Researcher: The site is a sheet face where aromatic and aliphatic side chains lie among charged ones. How does a helical minibinder cover the greasy parts while satisfying the polar groups?

The target is an SRPBCC family protein from Arthrobacter: MPWFRSKRNGPSGVPSLFTVRNSRVVPAEPHAVWNLIRPAEKARLLNSDIVQTFSAPAQPEVGGAIECFLAVVDGEEQFSAIVVLEEIENRLAVVRNWGSHDPLSRQEYHLAPSGEGTELTLISFFSHGPDAPVSLEKHQAGHHAWNEEYLTAVERYFTGV

The starting binder is: MKLLSDEELKKIAEEDPEAFSLIIQELIEELLNGPLSEEEYIKYEKNAIIAIYIKMKLEYKKK

In silico complex, binder last:
């Protein structure tokens, strides 16, 4: 993927961009997968810790340009928001996780027909530099784990297991 | 285009929820349709998301 770059003696203060990719074929057609993953209100179906969602504009069936999520985990409130950067219905969503200090970070959701189902591919983009609090490998593993949990949740929704 | 501080947003949200909802709606309209510079977009975006967070917390606490 052209998004991933390794810096060799690059300009001072410019972190390198890295990617991780996870894929799974789920037993639902692209439109059904899209309607599960795009609207903020459906996030509760994938993560039961989510207690409230918000879409701007308010579009509960199709999703908004800004979507927010409030979760409660062990009594602690966790807030997150996404800003939709690009969207092609049933094919592609590109979002930026709001509140990140990383202006180059984003998440891509790619849907492609695969037989009777959908190949759902998550591509995470993130910056990593020498001053990061964890190693690159640990940073990558965190993204891989999050993506795998998400894909498992989508798969379970459609298979009932 | 007036941007409110976190403290001002919280105060209005508690004291005048209808005005607060209009502020959120105005911020969203500017983000979607306004002629904003890149720098202005970032500031409006931050203001809008913080306002939405305050609204969601207050609505959750009412339960």
């Amino acid at each position: 993927m052209p998004w991933f770059r390794s810096k060799r003696n690059g300009p001072s203060g410019v972190p390198s961009l890295f990617t991780v990719r996870n894929s799974r074929v789920v037993p639902a057609e692209p439109h059904a997968v899209w309607n599960l993953i795009r609207p903020a209100e459906k996030a509760r179906l994938l993560n039961s810790d989510i207690v409230q969602t918000f879409s701007a504009p308010a579009q509960p069936e199709v999703g908004g340009a800004i979507e927010c999520f409030l979760a409660v985990v062990d009594g602690e409130e966790q807030f997150s928001a996404i800003v939709v950067l690009e969207e092609i219905e049933n094919r592609l969503a590109v979002v930026r996780n709001w509140g990140s200090h990383d202006p180059l970070s984003r998440q891509e959701y790619h849907l492609a027909p695969s037989g009777e189902g959908t190949e759902l591919t998550l591509i995470s983009f993130f910056s990593h530099g020498p001053d990061a609090p964890v190693s690159l490998e640990k940073h990558q593993a965190g993204h891989h784990a999050w993506n795998e949990e998400y894909l498992t949740a989508v798969e379970r929704y459609f298979t009932g297991v | 285009m007036k941007l409110l501080s976190d403290e001002e947003l919280k105060k209005i949200a508690e004291e005048d929820p209808e005005a607060f909802s209009l502020i959120i709606q105005e911020l969203i309209e500017e983000l979607l349709n306004g002629p904003l510079s890149e720098e202005e977009y970032i500031k409006y975006e931050k203001n809008a998301i913080i306002a939405i967070y305050i609204k969601m917390k207050l609505e959750y606490k009412k339960k």

Modeller: None of these binders has been made or assayed, so every structure and binding effect is a prediction. The binder's third helix lies across the sheet. Its E45, K46 and I49 gather around target W98, I52 and M56 cover target F54 and C68, and Y60 rests on target V51, L70 and V72. The second helix adds I28 and L32 near target A56 and P57.

Researcher: With that design as the baseline, what do the binder mutations L32→F and K57→R do?

Modeller: Predicted binding is improved, and this mutant becomes the baseline. L32 touches only target P57, whereas the broader phenylalanine also reaches A56 and A65. R57 keeps the lysine's salt bridge to target E77. Wider nonpolar coverage is a plausible cause, though neither mutation appears alone.

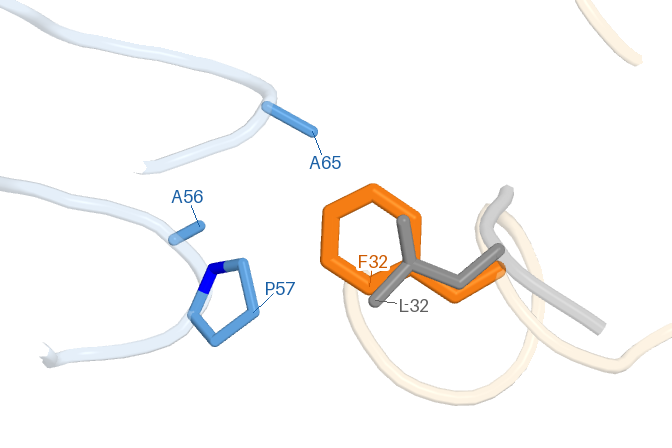
L32→F beside target A56, P57 and A65, with the old side chain gray, the new one orange and target residues blue. In every panel, a dashed line is a polar contact in that particular model; the text counts only contacts that most of the models share.

Researcher: What about Y41→F, I52→R, Y60→R and K63→R together?

Modeller: They are expected to hurt badly, and no reliable binding arrangement emerges. In the baseline, I52 sits against target F54 and C68, a costly place to bury a charge, so I suspect R52. Y60 also gives up its ring, while Y41 and K63 have little or no contact to lose.

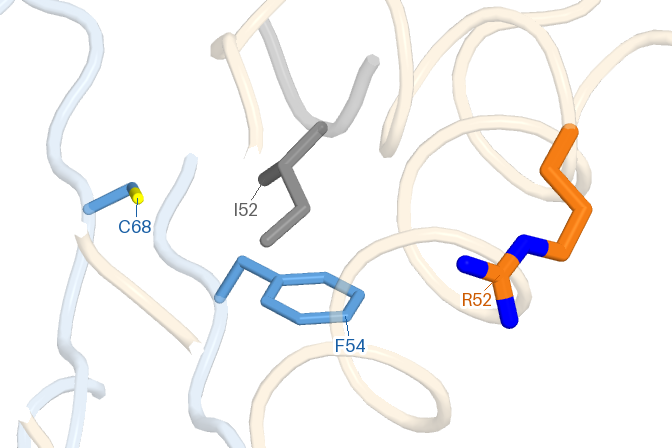
I52→R overlaid on the baseline pose, with target F54 and C68.

Researcher: And K46→I with Y60→T?

Modeller: That is a poorer predicted binder. Lysine's long chain lies against target W98, which the branched isoleucine only grazes. T60 hydrogen-bonds to target Q52 but leaves the V51, L70 and V72 patch, and the second helix's contacts slide toward target I66. Lost coverage at either mutated position could be responsible.

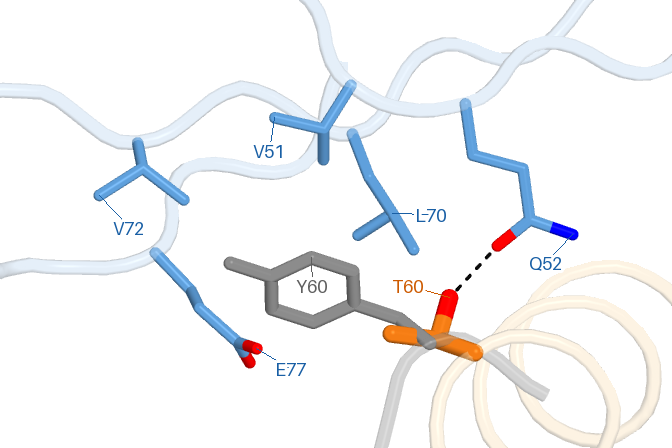
Y60→T with target V51, Q52, L70, V72 and E77.

Researcher: Suppose we combine E45→L, I52→E, R57→K and E59→D.

Modeller: Predicted binding is greatly reduced, with no dependable pose. Leucine cannot reproduce E45's salt bridge to target R96, and E52 would bring a carboxylate to the hydrophobic F54 and C68. Both look more disruptive than restoring K57 or shortening E59, which hardly meets target Q52.

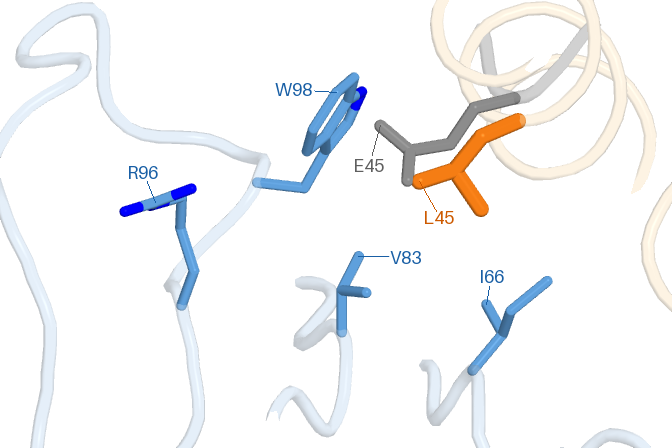
E45→L with target I66, V83, R96 and W98.

Researcher: How do Q25→E and Y60→R fare?

Modeller: Predicted binding is essentially unchanged, so the baseline stays. Position 25 makes no lasting contact with either residue. R60 loses target V72 but retains V51 and L70 and adds a salt bridge to E77. Arginine's hydrocarbon stem and charged tip may together compensate for the ring.

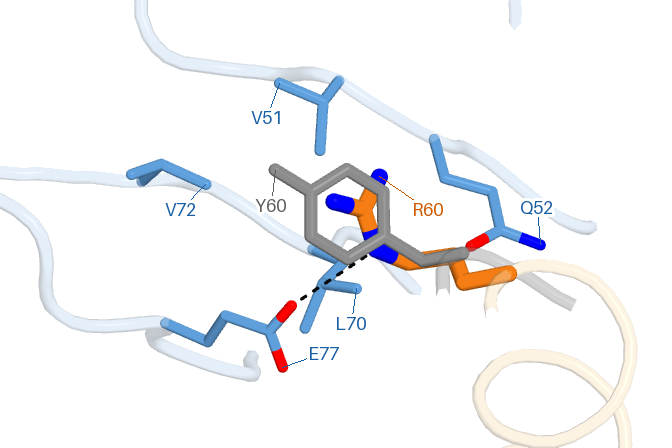
Y60→R with target V51, Q52, L70, V72 and E77.

Researcher: What happens with D6→E, Q25→E, Y41→R and I42→L?

Modeller: This mutant ranks better, and all four mutations enter the baseline. I42 has no stable contact, but leucine, branching farther from the backbone, lies against target R96. Binder E45 also picks up target V83. R41 gives up tyrosine's faint contacts, and positions 6 and 25 stay unengaged. Closer packing around target R96 may explain the gain.

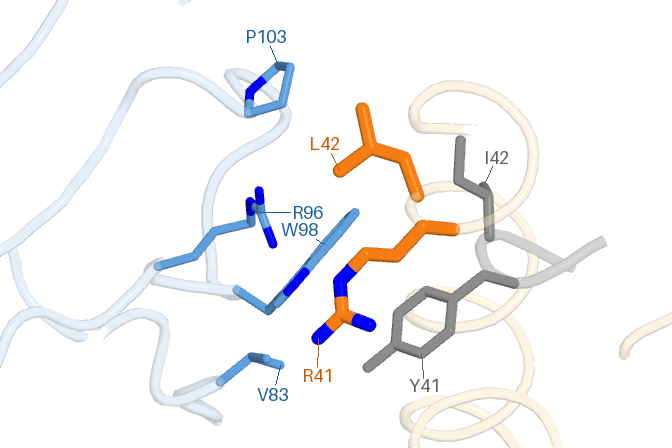
Y41→R and I42→L with target V83, R96, W98 and P103.

Researcher: Then E38→W, R41→Y, L42→F and K55→L?

Modeller: The set is expected to reduce affinity sharply. The binder shifts, F42 only brushes target R96, and K46 comes off target W98. Y41 finds target R8, W38 finds no steady partner, and L55 meets target F54 much as lysine does. Bulky rings at this end of the helix may unseat it.

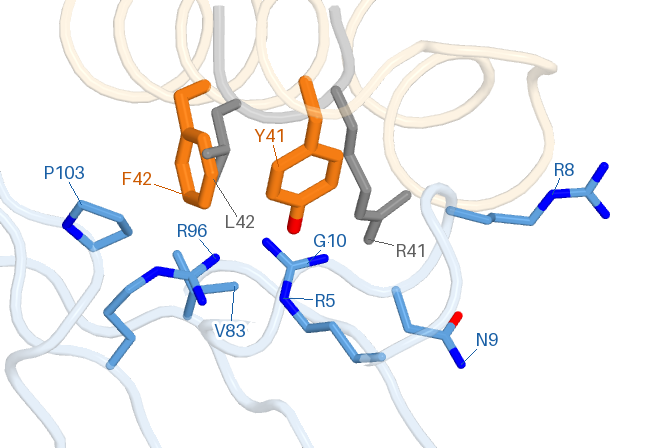
R41→Y and L42→F with target R5, R8, N9, G10, V83, R96 and P103.

Researcher: What of L31→V and E38→K?

Modeller: The ranking is about level, and neither is kept. Valine, like leucine, just skims target I66, and position 38 stays free of lasting contacts despite its reversed charge. Binder F32 adds target V83 without evident benefit.

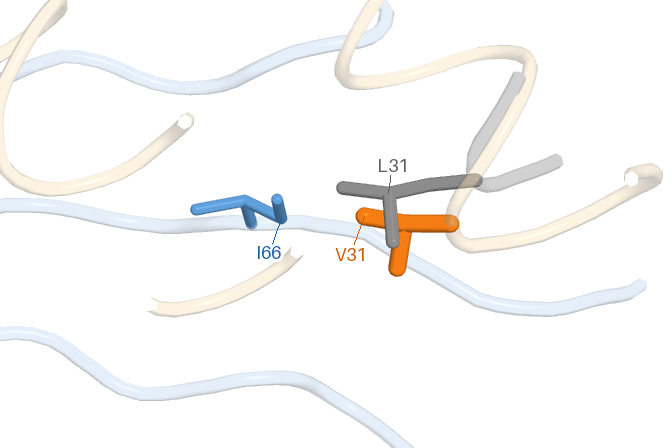
L31→V beside target I66.

Researcher: How about I28→V, I52→V and E59→P?

Modeller: It ranks far worse. V28 keeps target A56 but loses F54, while V52 still reaches F54 and C68. P59 removes a hydrogen bond to target Q52, and binder Y60 loses target V51. Proline lacks the backbone NH that a helix needs, so distortion may matter more than the trimmed side chains.

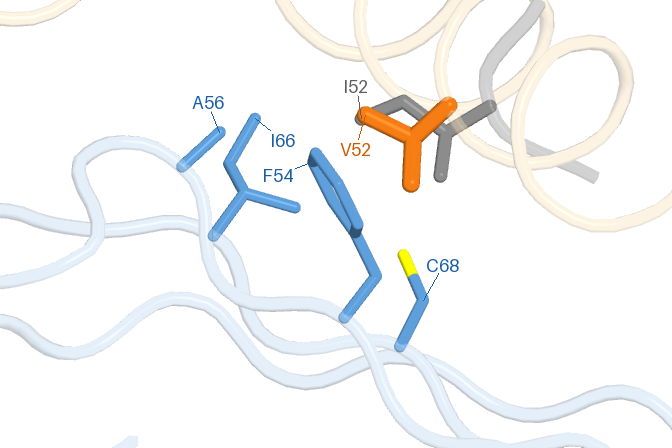
I52→V with target F54, A56, I66 and C68.

Researcher: Consider L42→Y, E45→Y, I52→T and R57→Q.

Modeller: Predicted binding is severely reduced, and the binder cannot be placed with confidence. The mutations remove the charges behind the salt bridges from E45 to target R96 and from R57 to target E77. They also replace L42 with a bulky ring and bring a hydroxyl toward target F54 and C68. Their shares cannot be separated.

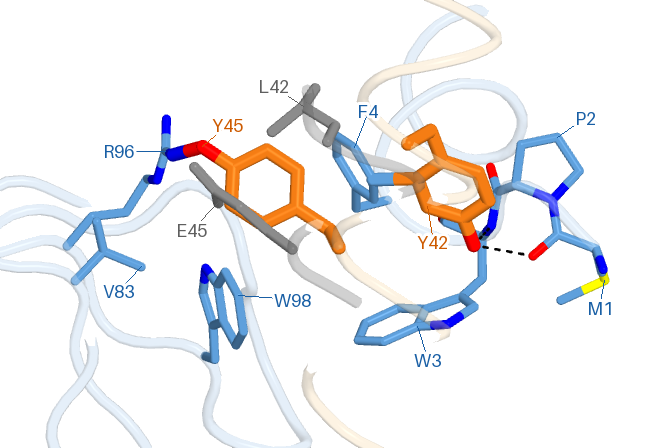
E45→Y and L42→Y with target M1, P2, W3, F4, V83, R96 and W98.

Researcher: What do L31→N and K46→H give?

Modeller: They are expected to hurt, though the contacts don't show why. H46 still lies against target W98, which binder I50 now joins, and N31 stays at the fringe of target I66. Asparagine's weaker helix preference could contribute, as could losing lysine's charge beside an aromatic ring.

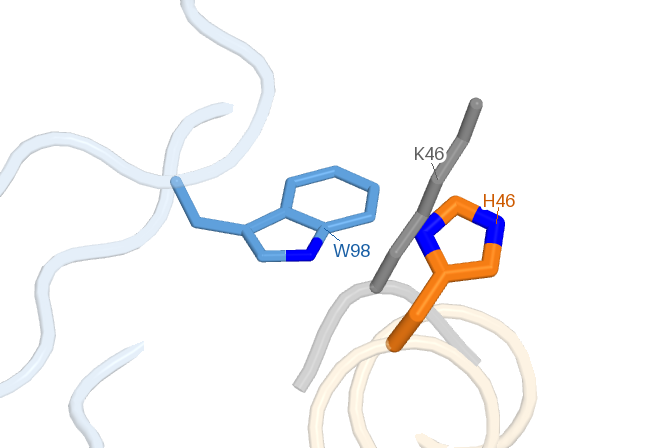
K46→H beside target W98.

Researcher: And I28→Y, E45→D, Y53→K and K55→F?

Modeller: This is a much poorer predicted binder, without a trustworthy pose. Aspartate keeps the charge but may be too short to engage both target R96 and W98 as E45 does. Y28 could crowd target F54 and A56, and F55 adds bulk by that same F54. K53 removes the ring that meets target F79. Any of these might contribute.

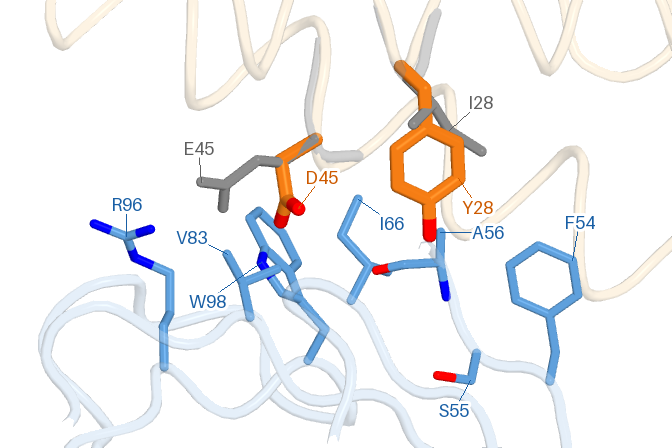
E45→D and I28→Y overlaid on the baseline pose, with target F54, S55, A56, I66, V83, R96 and W98.

Researcher: What about F32→Y, I49→W and K61→M?

Modeller: The mutant ranks much worse. W49 keeps isoleucine's target partners F79, A81 and W98, adding G99 and a hydrogen bond to the W98 backbone. Y32, however, retains only target A65, losing A56, P57 and I66, and M61 drops a marginal contact with E77. Perhaps the large indole or the added hydroxyl disturbs how the helices sit.

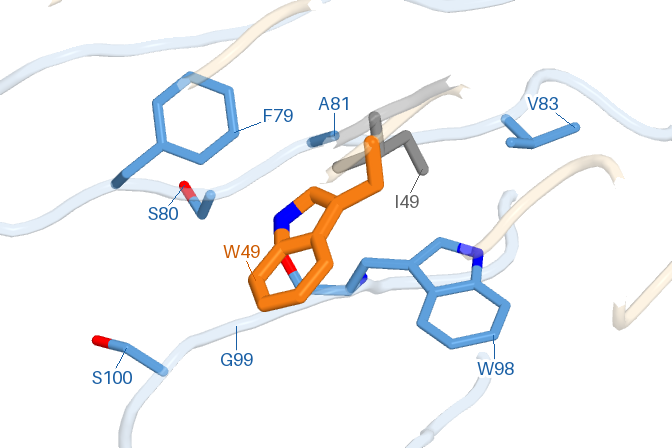
I49→W with target F79, S80, A81, V83, W98, G99 and S100.

Researcher: How does the combination L31→E, E38→T and L42→I do?

Modeller: Predicted binding is reduced. Returning to I42 forfeits leucine's contact with target R96, consistent with side-chain shape mattering there. But E31 also puts a charge at the edge of hydrophobic target I66, so the cause is uncertain. Position 38 remains unengaged.

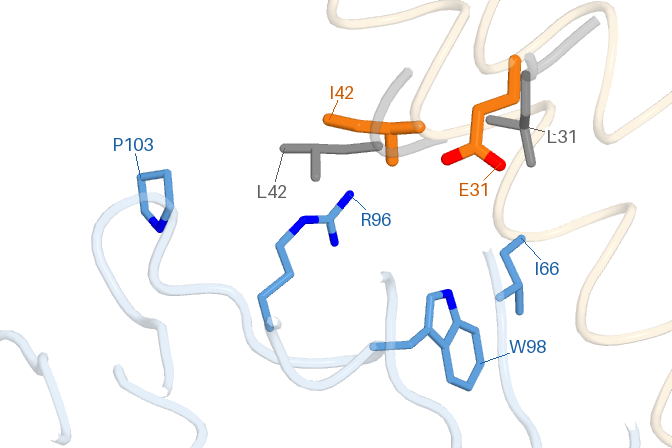
L42→I and L31→E with target I66, R96, W98 and P103.

Researcher: And E38→Q with I52→A?

Modeller: The pair is expected to reduce affinity. Alanine still touches target F54 but no longer reaches C68, and binder Y60 loses target V72. Position 38 has no steady contact before or after, so an underfilled patch at 52 is the likelier cause. That this costs less than the mutant containing V52 suggests its other mutations did much of the harm.

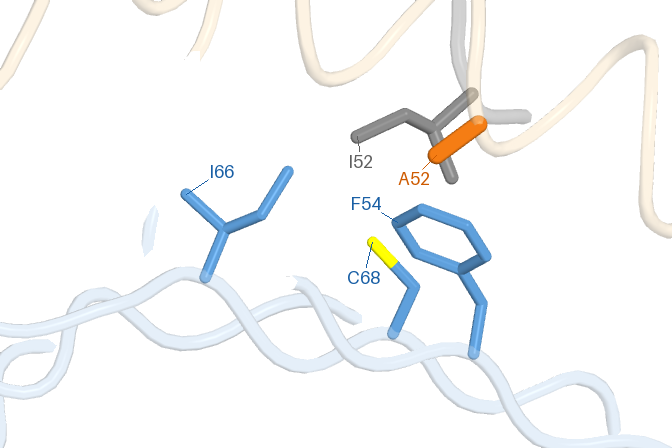
I52→A with target F54, I66 and C68.

Researcher: What follows from F32→V, Y53→E and Y60→F?

Modeller: Predicted binding holds about steady, and the baseline is retained. V32 keeps only target P57, while E53 still lies against F79. F60 covers target V51, L70 and V72 and also touches E77, so tyrosine's hydroxyl seems dispensable. Losses and gains may cancel, but this cautions against treating a ring at 32 as essential.

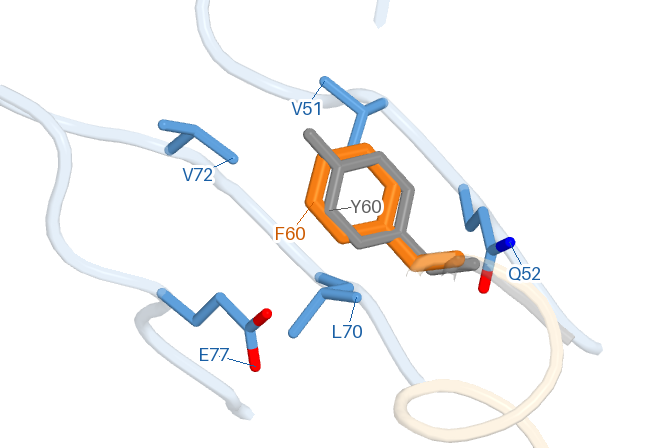
Y60→F with target V51, Q52, L70, V72 and E77.

Researcher: What about I28→A, L31→V and Y60→R?

Modeller: These are expected to enhance affinity, and all are carried forward. A28 trades target F54 for P57 while keeping A56, and V31 now sits properly against I66. Binder E25 reaches target P57 and A58, hydrogen-bonding to the A58 backbone. R60 keeps target L70 and exchanges V51 and V72 for a salt bridge to E77. V31 and R60 each appeared in a neutral mutant, so I infer that the small alanine lets the second helix settle closer, though it is not isolated.

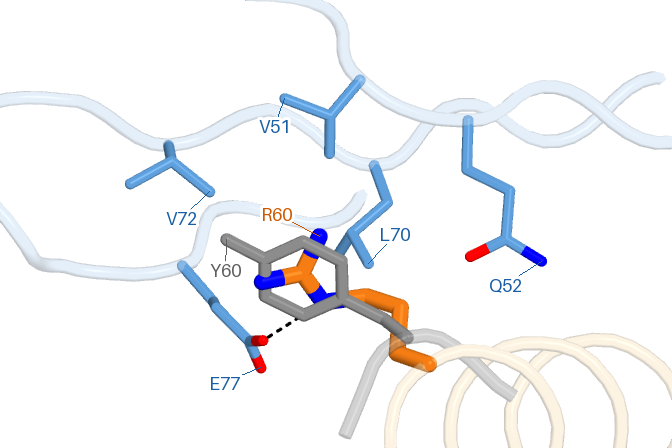
Y60→R with target V51, Q52, L70, V72 and E77.

Researcher: Where does that leave the design?

Modeller: That mutant is the best overall, a far better predicted binder than the start, with a confidently modelled interface. It carries D6→E, Q25→E, I28→A, L31→V, L32→F, Y41→R, I42→L, K57→R and Y60→R.

Its sequence is: MKLLSEEELKKIAEEDPEAFSLIIEELAEEVFNGPLSEEERLKYEKNAIIAIYIKMRLERKKK

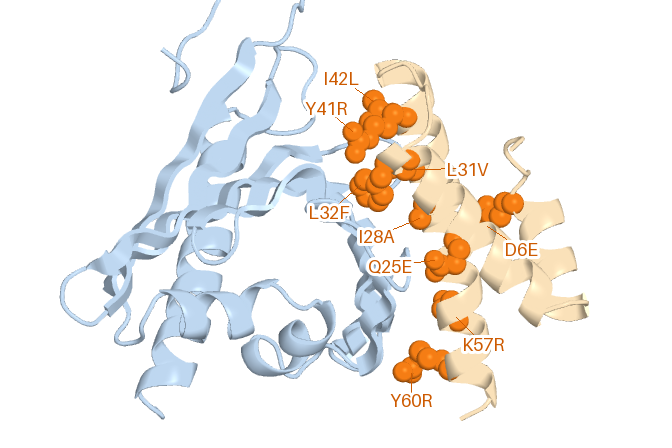
The final complex, with the target pale blue, the binder pale orange and side chains differing from the start as orange spheres.

Researcher: So what does this target want from a binder?

Modeller: The predictions favor a nonpolar center of medium-sized side chains: binder I49 on target F79, A81 and W98, and I52 and M56 over target F54 and C68. At one end, they favor L42, E45 and K46 around target R96 and W98, supplying packing and a well-placed carboxylate. At the other, R57 and R60 pair with target E77, although an aromatic at 60 also serves. On the second helix, small A28 and V31 accompany F32 over target A56, P57 and I66, with E25 reaching the A58 backbone.

They disfavor polar or undersized residues at 52, replacing E45 or K46, polar residues at 31, bulky rings at 42 or 49, and proline within the third helix. Each warning comes from combined mutations, so it is an inference about that position.